A binder for this site faces a mixed chemical problem. The surface offers methionine, tryptophan and phenylalanine side chains that favor nonpolar company, alongside charged residues and backbone groups that need hydrogen-bond partners once water is displaced. The target is the UPF0248 protein A7316_03630 from an unclassified Candidatus Altiarchaeales organism, possibly just one domain of it, and the binder is a nanobody. All structures here are computer models, and the effects on binding are predicted from them rather than measured.

Target sequence: MGKIDFEKEVMEKDALNRIMWDPKLNPDDFEICYADRSELKRVNFSDIRVDGDFMVMGDKIIPVHRIRKIIRKGRVVWDKRRV

Starting nanobody: DVQLVESGGGLVQAGGSLRVSCAASGRTSSIYGMGWFRQAPGKEREFVAAIEWSSGSTYYADSVKGRFTISRDSAKNTVYLQMNSLKPEDTAVYYCAAKARYRRPGGTRGTYVTYWGQGTQVTVSS

This is the structural model for those sequences.
């Protein structure tokens, strides 16, 4: 199987767009790790709604720049610190 | 259900321009984005461009950046792809896609669905 990585996706929302639009990817395979105050939290991509520069999760609205890692099938495929 | 009707494909000389459009009808209230894919003979379908419905944010494949522009008319549930500086490599069937997200009863988890049009042929001659 070919490597799935998001190295060309410099911005957080470019990575999210690829999850939503790449025909080889299933959004249900992805989790998003984001900073929430002093904690790093993890959410299934299927539990968020992307709205421009924000992620909506129930009653929370989180800026996409808070994303730290994106995980596909248990493997980190995008990491904000890699740059 | 959502129905997608593409139009505007055709034959154009290299360096020329062409505009394709796609109108969505049916259960359109859950659409969060529309976009274009293309498929050349013997190749896999590839992403071309997309636009988020609420924000208007646009996304492009590297191969078309600076040459193609996606836009929308949300009142008509229609997306457009303006293709400039066309190359023979752009020859393909162009498919409209609409992505919808439906909430499941009793929960926050969504179900993602993709709708496809029949495609419109774009041929770029040298």
């Amino acid at each position: 199987m070919g490597k799935i990585d998001f190295e060309k996706e410099v911005m957080e929302k470019d990575a999210l767009n690829r999850i939503m639009w790449d025909p080889k990817l299933n959004p249900d395979d992805f989790e998003i790790c984001y900073a929430d105050r002093s904690e790093l939290k993890r959410v299934n991509f299927s539990d968020i709604r992307v709205d421009g520069d924000f992620m909506v999760m129930g009653d929370k609205i989180i800026p996409v720049h808070r994303i730290r890692k994106i995980i596909r099938k248990g493997r980190v495929v995008w990491d904000k610190r890699r740059v | 259900d959502v129905q997608l009707v593409e139009s505007g494909g055709g034959l154009v000389q290299a360096g020329g321009s062409l505009r394709v459009s796609c109108a969505a009808s049916g259960r359109t209230s859950s659409i969060y984005g529309m976009g274009w894919f293309r498929q050349a003979p013997g190749k896999e379908r590839e992403f071309v461009a997309a636009i988020e419905w609420s924000s208007g944010s646009t996304y492009y494949a590297d191969s078309v950046k600076g040459r193609f522009t996606i836009s929308r008319d949300s009142a008509k549930n229609t997306v457009y792809l303006q293709m400039n500086s066309l190359k023979p490599e752009d020859t393909a069937v162009y498919y409209c896609a609409a992505k919808a997200r439906y909430r499941r009863p009793g929960g926050t988890r969504g179900t993602y669905v993709t709708y496809w049009g029949q495609g419109t042929q774009v041929t770029v001659s040298s």

Numbering runs sequentially along each chain and follows no antibody scheme. At the start, the binder's Phe37, Phe47, Ala50 and Lys99 surround the target's helical Trp21, while its CDR3 loop meets the target around Phe45 to Ile48. Each step mutates the parent sequence, meaning the best nanobody so far.

The first step, Arg109Tyr in CDR3, leaves computed binding about level. Arginine only grazes the target's Asn44, Ser46 and Asp47, whereas tyrosine rests against Asp47, Val56 and Met57. Added contact evidently need not bring added benefit, and the parent sequence keeps its arginine.

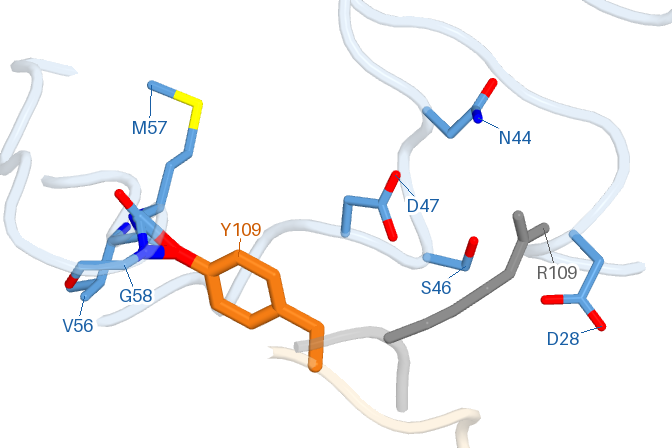
Arg109Tyr near the target's Asp47, Val56 and Met57, with the old side chain in gray, the new one in orange and target residues in blue. Each close-up shows one of several predicted models, with close polar atoms joined by dashes; the text goes by what most predictions agree on, which may be fewer bonds.

Arg101Trp, also in CDR3, is predicted to improve binding. Arginine hydrogen-bonds to the backbone of the target's Ser46. Tryptophan preserves that link, adds one to the Ile48 backbone and lies against Ile48 and Arg49. A flat ring plausibly suits the long side chain of Arg49 better than another positive charge does. This design becomes the parent sequence.

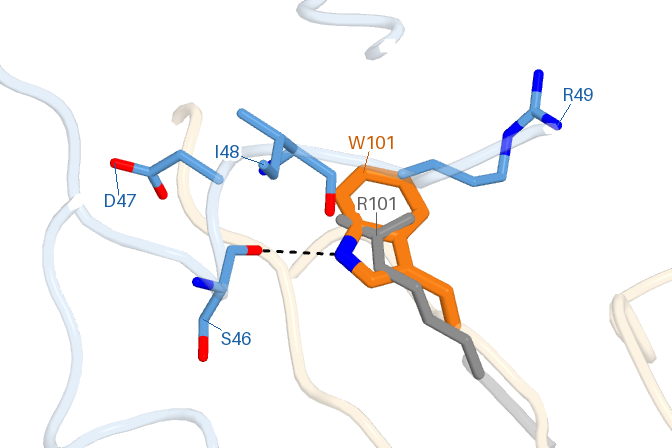
Arg101Trp beside the target's Ser46, Ile48 and Arg49.

Gly33Ser/Tyr59Gly/Arg109Ser comes out behind in the prediction and is dropped. In the parent sequence, Gly33 of CDR1 sits at the edge of the target's Trp21, Tyr59 of CDR2 covers Asn17, and Arg109 now forms a salt bridge with Asp47. The mutant cannot be placed reliably on the target. Losing a ring and a charge pair could both matter, but their effects cannot be separated.

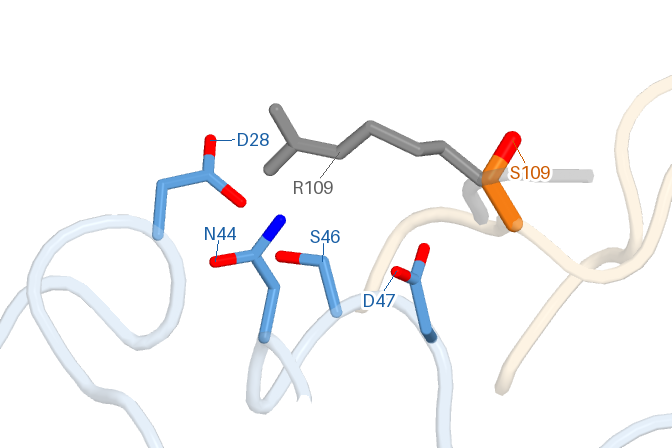
Arg109Ser with the target's Asn44, Ser46 and Asp47.

With Tyr32Asp/Lys99His/Arg109Ala, computed binding goes down, so the parent sequence stays. His99 reproduces the lysine's contacts, touching the target's Met20 and Trp21 and hydrogen-bonding to the Met20 backbone. However, Asp32 in CDR1 hardly reaches the Met20 that tyrosine covered, Ala109 gives up the salt bridge to Asp47, and the binder's Trp101 leaves Arg49. A short, charged aspartate is a poor match for methionine, though it may be only part of the cause.

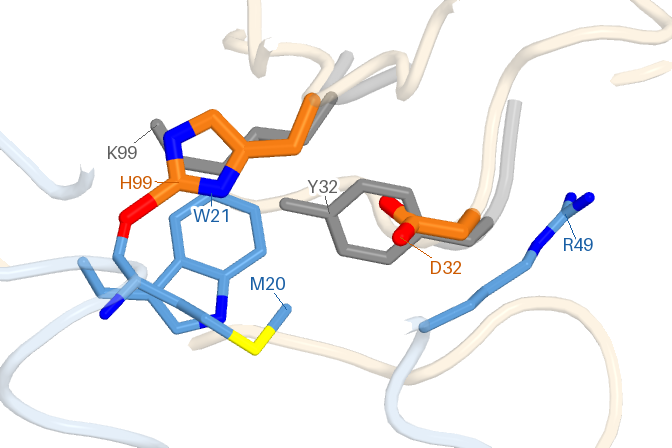
Lys99His and Tyr32Asp near the target's Met20, Trp21 and Arg49.

Ala50Ile in CDR2 is predicted to be tolerated, with no real gain. Both side chains touch the target's Trp21. The binder's Phe47 loses its contact with that ring, while its Tyr32 and Tyr112 pick up the target's Val50 and Met20, respectively. The extra bulk seems merely to redistribute the packing, and alanine is retained.

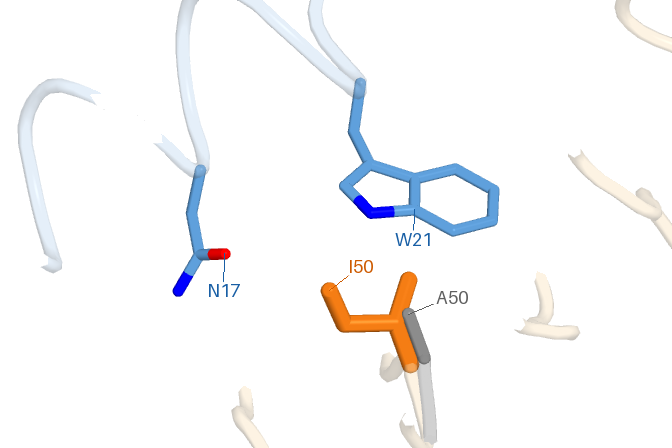
Ala50Ile beside the target's Asn17 and Trp21.

Gly33Thr/Glu52Asp/Ser54Leu ranks far lower and is discarded. No dependable complex emerges, so we can reason only from the parent sequence, where Glu52 of CDR2 hydrogen-bonds to the target's Gly52 backbone and Ser54 to its Asp51. Aspartate has a shorter reach, leucine has no hydroxyl, and threonine adds bulk near the target's Trp21. Any of these could contribute.

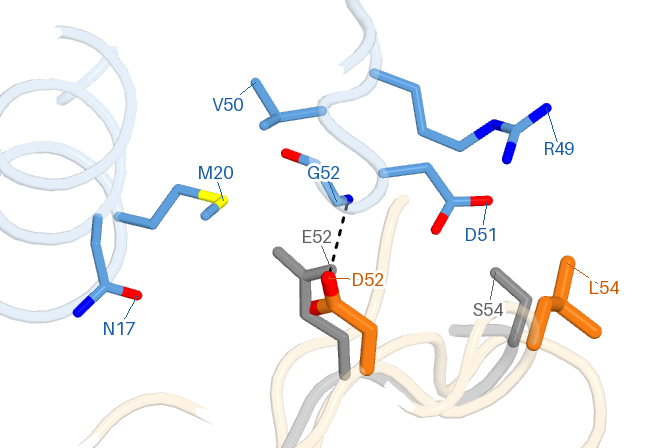
Glu52Asp and Ser54Leu near the target's Asp51 and Gly52.

The next step, Ser55Gly in CDR2, comes out ahead in the prediction and is carried forward. Serine only brushes the target's Gly52, and glycine makes no lasting contact. The gains appear in CDR3, where the Gly110 backbone hydrogen-bonds to the target's Asp47 and Tyr112 meets Met20. Glycine may let CDR2 turn more easily, but the local contacts do not explain the result.

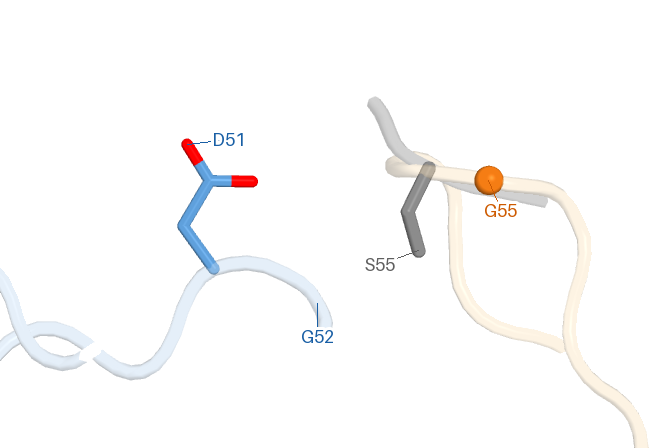
Ser55Gly near the target's Asp51 and Gly52.

Gly35Pro/Ser54Trp/Gly110Asp is predicted to be severely damaging, and the parent sequence stands. The model finds no convincing arrangement of the partners. Proline restricts the binder's backbone near the target's Trp21, tryptophan replaces the small hydroxyl partner of Asp51, and aspartate puts a negative charge where Gly110 closely approaches Ser46 and the acidic Asp47. Each is a plausible liability, and none is isolated.

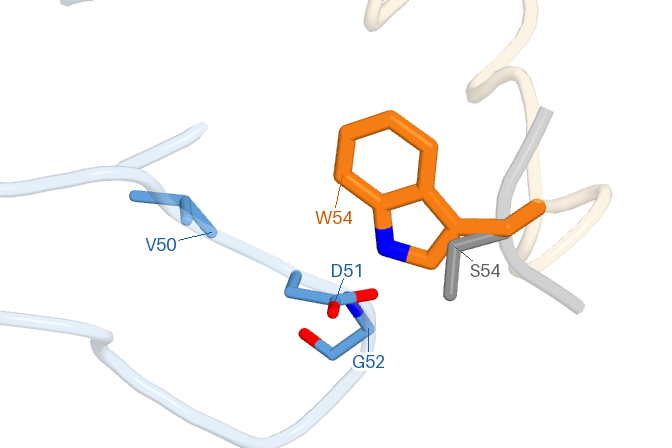
Ser54Trp beside the target's Val50, Asp51 and Gly52.

Computed binding goes up with Tyr32Trp, which joins the parent sequence. Tyrosine at this CDR1 position contacts the target's Met20. Tryptophan spans Met20, Trp21 and Val50 and hydrogen-bonds to the Val50 backbone. Indole combines a broad nonpolar face with an NH donor, which probably suits this meeting of helix and strand. Elsewhere in the binder, Tyr59 reaches the target's Trp21, Tyr112 leaves Pro27, and Glu52 bonds to the Gly52 backbone while coming close to the similarly charged Asp51.

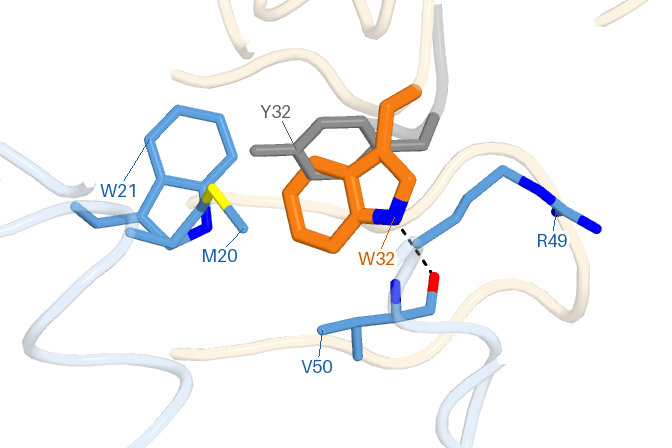
Tyr32Trp among the target's Met20, Trp21 and Val50.

Met34Ile/Gly35Thr/Tyr112Asn falls far behind in the prediction and is set aside, without a trustworthy model of the complex. The two CDR1 residues being replaced have only marginal contact with the target's Trp21, although branched substitutes could disturb the nanobody's own packing. Tyr112 in CDR3 is much more involved, lying against the target's Met20, Phe45 and Ser46 and hydrogen-bonding to the backbone of Ile48 and Val50. Asparagine is probably too short for that role, but this step alone cannot assign blame.

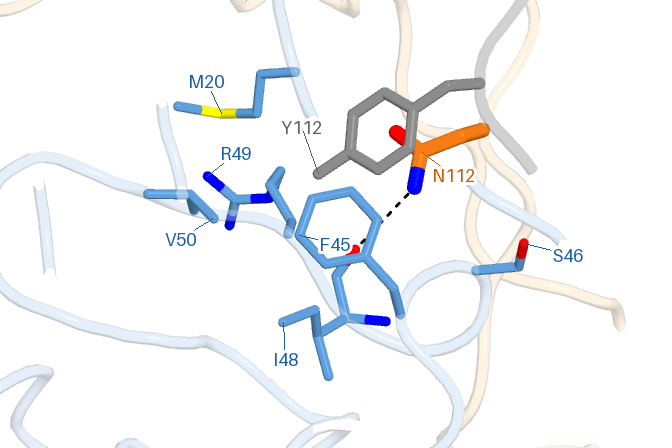
Tyr112Asn with the target's Met20, Phe45, Ile48 and Val50.

Trp101Tyr/Pro105Tyr/Val113Thr, all in CDR3, is predicted to be advantageous and becomes the parent sequence. Like tryptophan, Tyr101 bonds to the target's Ser46 backbone and rests on Arg49. Positions 105 and 113 have no persistent target contact before or after. The binder's Gly110 regains a backbone hydrogen bond with Ser46, while Arg109 and Tyr112 lose packing against Asp47 and Ser46, respectively. The loop may settle more favorably, but the contacts give no clear reason, and the credit belongs to the combination.

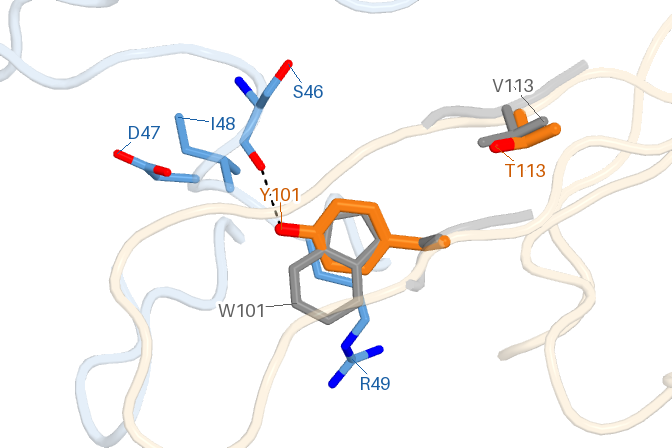
Trp101Tyr and Val113Thr near the target's Ser46 to Arg49.

Tyr112Phe is predicted to impair binding greatly and is not kept. The mutant has no reliable placement on the target. Chemically, only a hydroxyl is removed: the ring that contacts the target's Met20 and Phe45 remains, but the side chain can no longer hydrogen-bond to the strand backbone at Ile48 and Val50. That hydroxyl appears to help fix the binder in position.

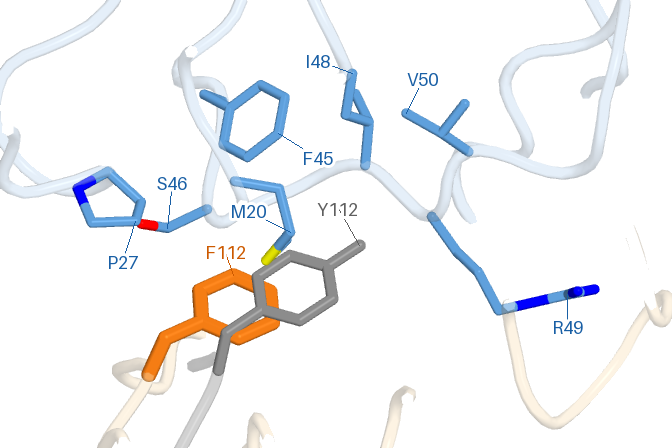
Tyr112Phe with the target's Met20, Phe45, Ile48 and Val50.

Trp32Phe ranks lower, so tryptophan stays. Phenylalanine still touches the target's Met20 but loses Trp21, Val50 and the bond to the Val50 backbone. Gains elsewhere, including a salt bridge from the binder's Glu44 to the target's Lys24, do not compensate. Together with the earlier tyrosine, this suggests that position 32 benefits from the size and donor geometry of indole, beyond simple aromaticity.

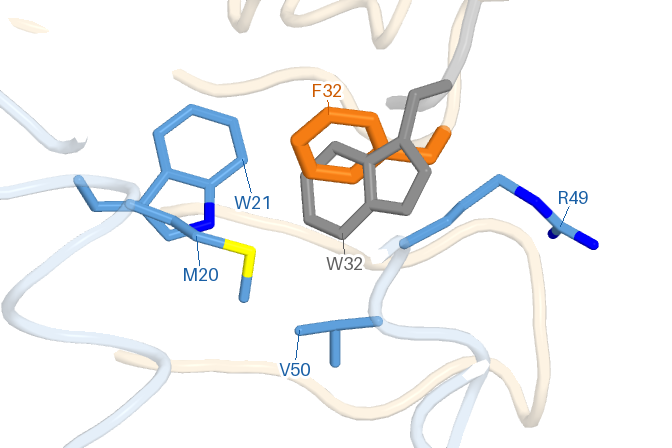
Trp32Phe beside the target's Met20, Trp21 and Val50.

Computed binding drops steeply with Tyr101Ile, and the parent sequence is unchanged. Isoleucine scarcely reaches the target's Ser46, losing both the backbone hydrogen bond and the contact with Arg49. The binder also loses the Glu52 salt bridge to the target's Lys13, the Tyr59 contact with Trp21 and the Tyr112 bond to Val50. Arginine, tryptophan and tyrosine all offer a long side chain with a donor at position 101, so reach and hydrogen bonding seem to be what isoleucine lacks.

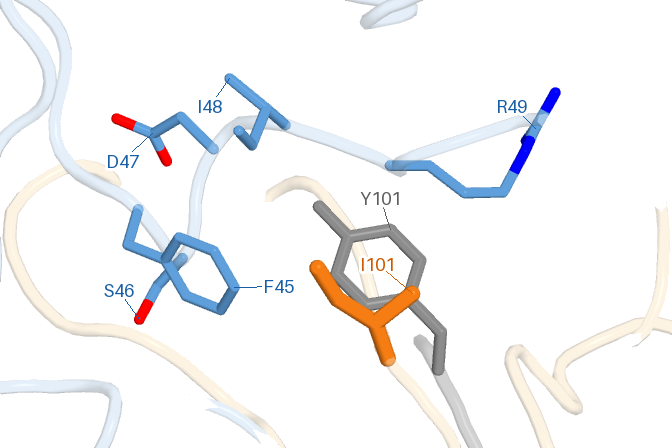
Tyr101Ile beside the target's Ser46, Ile48 and Arg49.

Tyr112Val also comes out far behind in the prediction and is rejected. Valine makes no stable target contact, surrendering both the ring packing and the hydrogen bonds. The binder's Trp32 also loses its hold on the target's Trp21 and Val50. Since Trp32 and Tyr112 both engage Met20 and Val50 in the parent sequence, they may support each other.

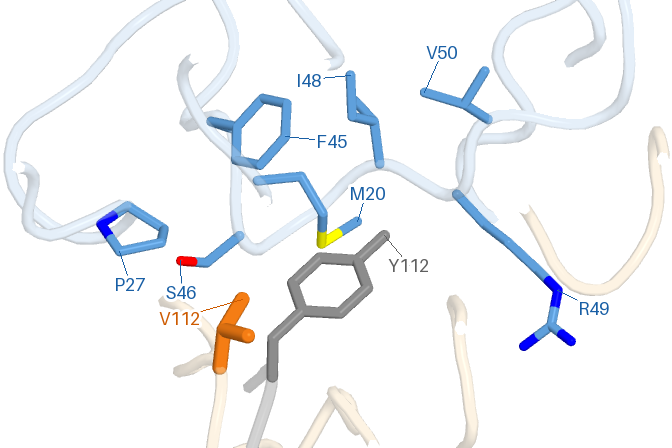
Tyr112Val with the target's Met20, Phe45, Ile48 and Val50.

For Thr108Ser/Gly110Arg/Tyr112Phe, all in CDR3, the predicted ranking is much lower, and none is adopted. Ser108 loses threonine's faint contact with the target's Asp47, while Arg110 lies against Ser46 and still bonds to it through its backbone. Phe112 contacts the target's Met20, Pro27, Phe45 and Ser46 but makes no hydrogen bonds. The binder's Trp32 bond to Val50 and Glu52 salt bridge to Lys13 disappear too. As Tyr112Phe does so poorly alone, the missing hydroxyl could account for the result.

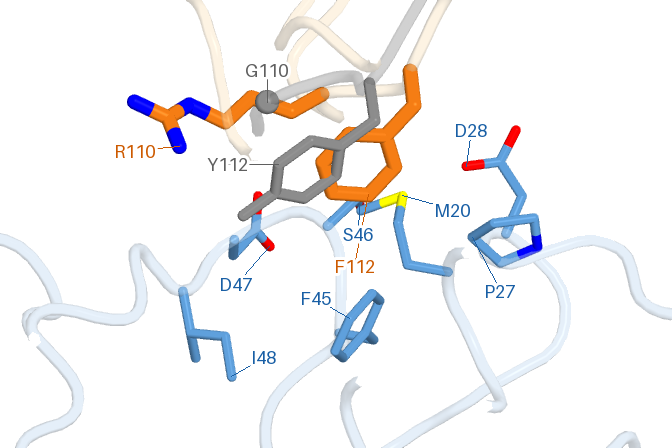
Tyr112Phe and Gly110Arg near the target's Met20, Phe45 and Ser46.

Thr108Ser alone makes little difference to computed binding, and threonine remains. Either residue only skims the target's Asp47. The methyl group appears dispensable, making this mutation an unlikely cause of the preceding loss.

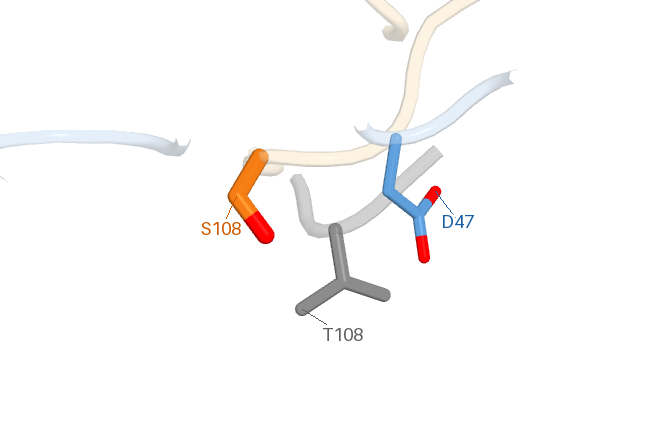
Thr108Ser near the target's Asp47.

Gly33Pro/Tyr101Arg/Arg103Pro is predicted to be highly damaging and is not retained. Pro33 presses against the target's Met20 and Trp21, while the binder's neighboring Trp32 loses both of them and its bond to Val50. Arg101 bonds to the backbone of the target's Ser46 and Asp47 but leaves Arg49, and Pro103 loses the arginine's bond to the Asp47 backbone. Proline at 33 may displace Trp32, although the changes in CDR3 could matter as well.

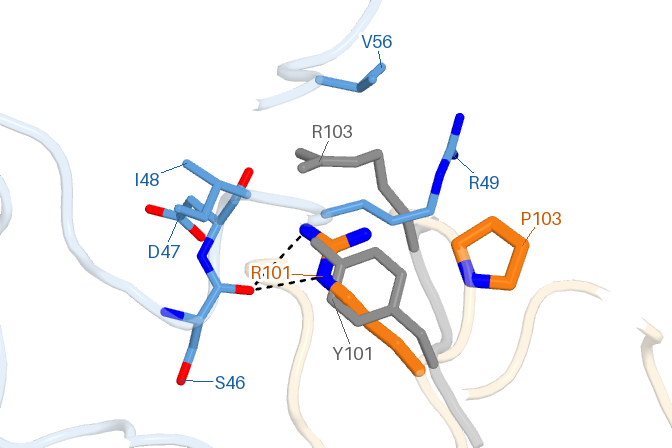
Tyr101Arg and Arg103Pro near the target's Ser46, Asp47 and Arg49.

The best design overall carries Tyr32Trp/Ser55Gly/Arg101Tyr/Pro105Tyr/Val113Thr relative to the start. It ranks far higher than the starting nanobody in the prediction, and its interface is modelled with confidence.

Final nanobody: DVQLVESGGGLVQAGGSLRVSCAASGRTSSIWGMGWFRQAPGKEREFVAAIEWSGGSTYYADSVKGRFTISRDSAKNTVYLQMNSLKPEDTAVYYCAAKAYYRRYGGTRGTYTTYWGQGTQVTVSS

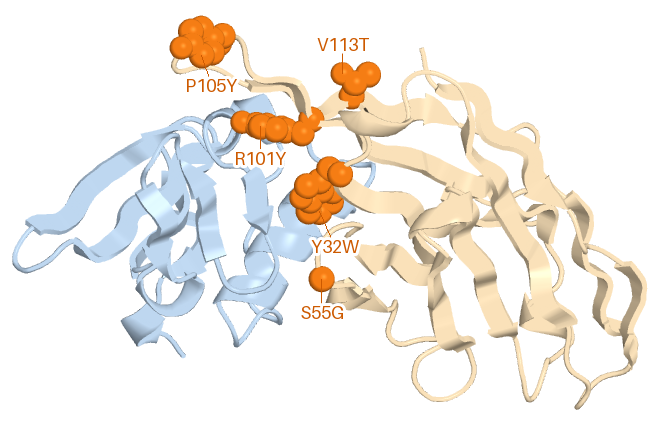
The final complex, with the target in pale blue, the binder in pale orange and side chains that differ from the start as orange spheres.

On this target, the predictions favor aromatic side chains that also hydrogen-bond to the backbone. The binder's position 112 calls for tyrosine, with its ring against the target's Met20 and Phe45 and its hydroxyl available to Ile48 and Val50. Position 32 does best with tryptophan, covering Met20, Trp21 and Val50. Position 101 suits tyrosine or tryptophan, bonding to the Ser46 backbone and resting on Arg49.

Around these, the favored design encloses the target's Trp21 with Phe37, Phe47, Ala50, Tyr59 and Lys99. It pairs the binder's Glu52 and Ser57 with the target's Lys13, Ser54 with Asp51, Arg103 with Asp47 and Gly110 with Ser46, though these roles are not tested singly. Glycine is preferred at 55, and the single mutations at 50, 108 and 109 change little.

The predictions argue most clearly against phenylalanine at 32 or 112 and against short aliphatic side chains at 101 or 112. Replacing the binder's Gly33, Gly35, Ser54 or Gly110 also calls for caution, although that evidence comes only from combined mutations.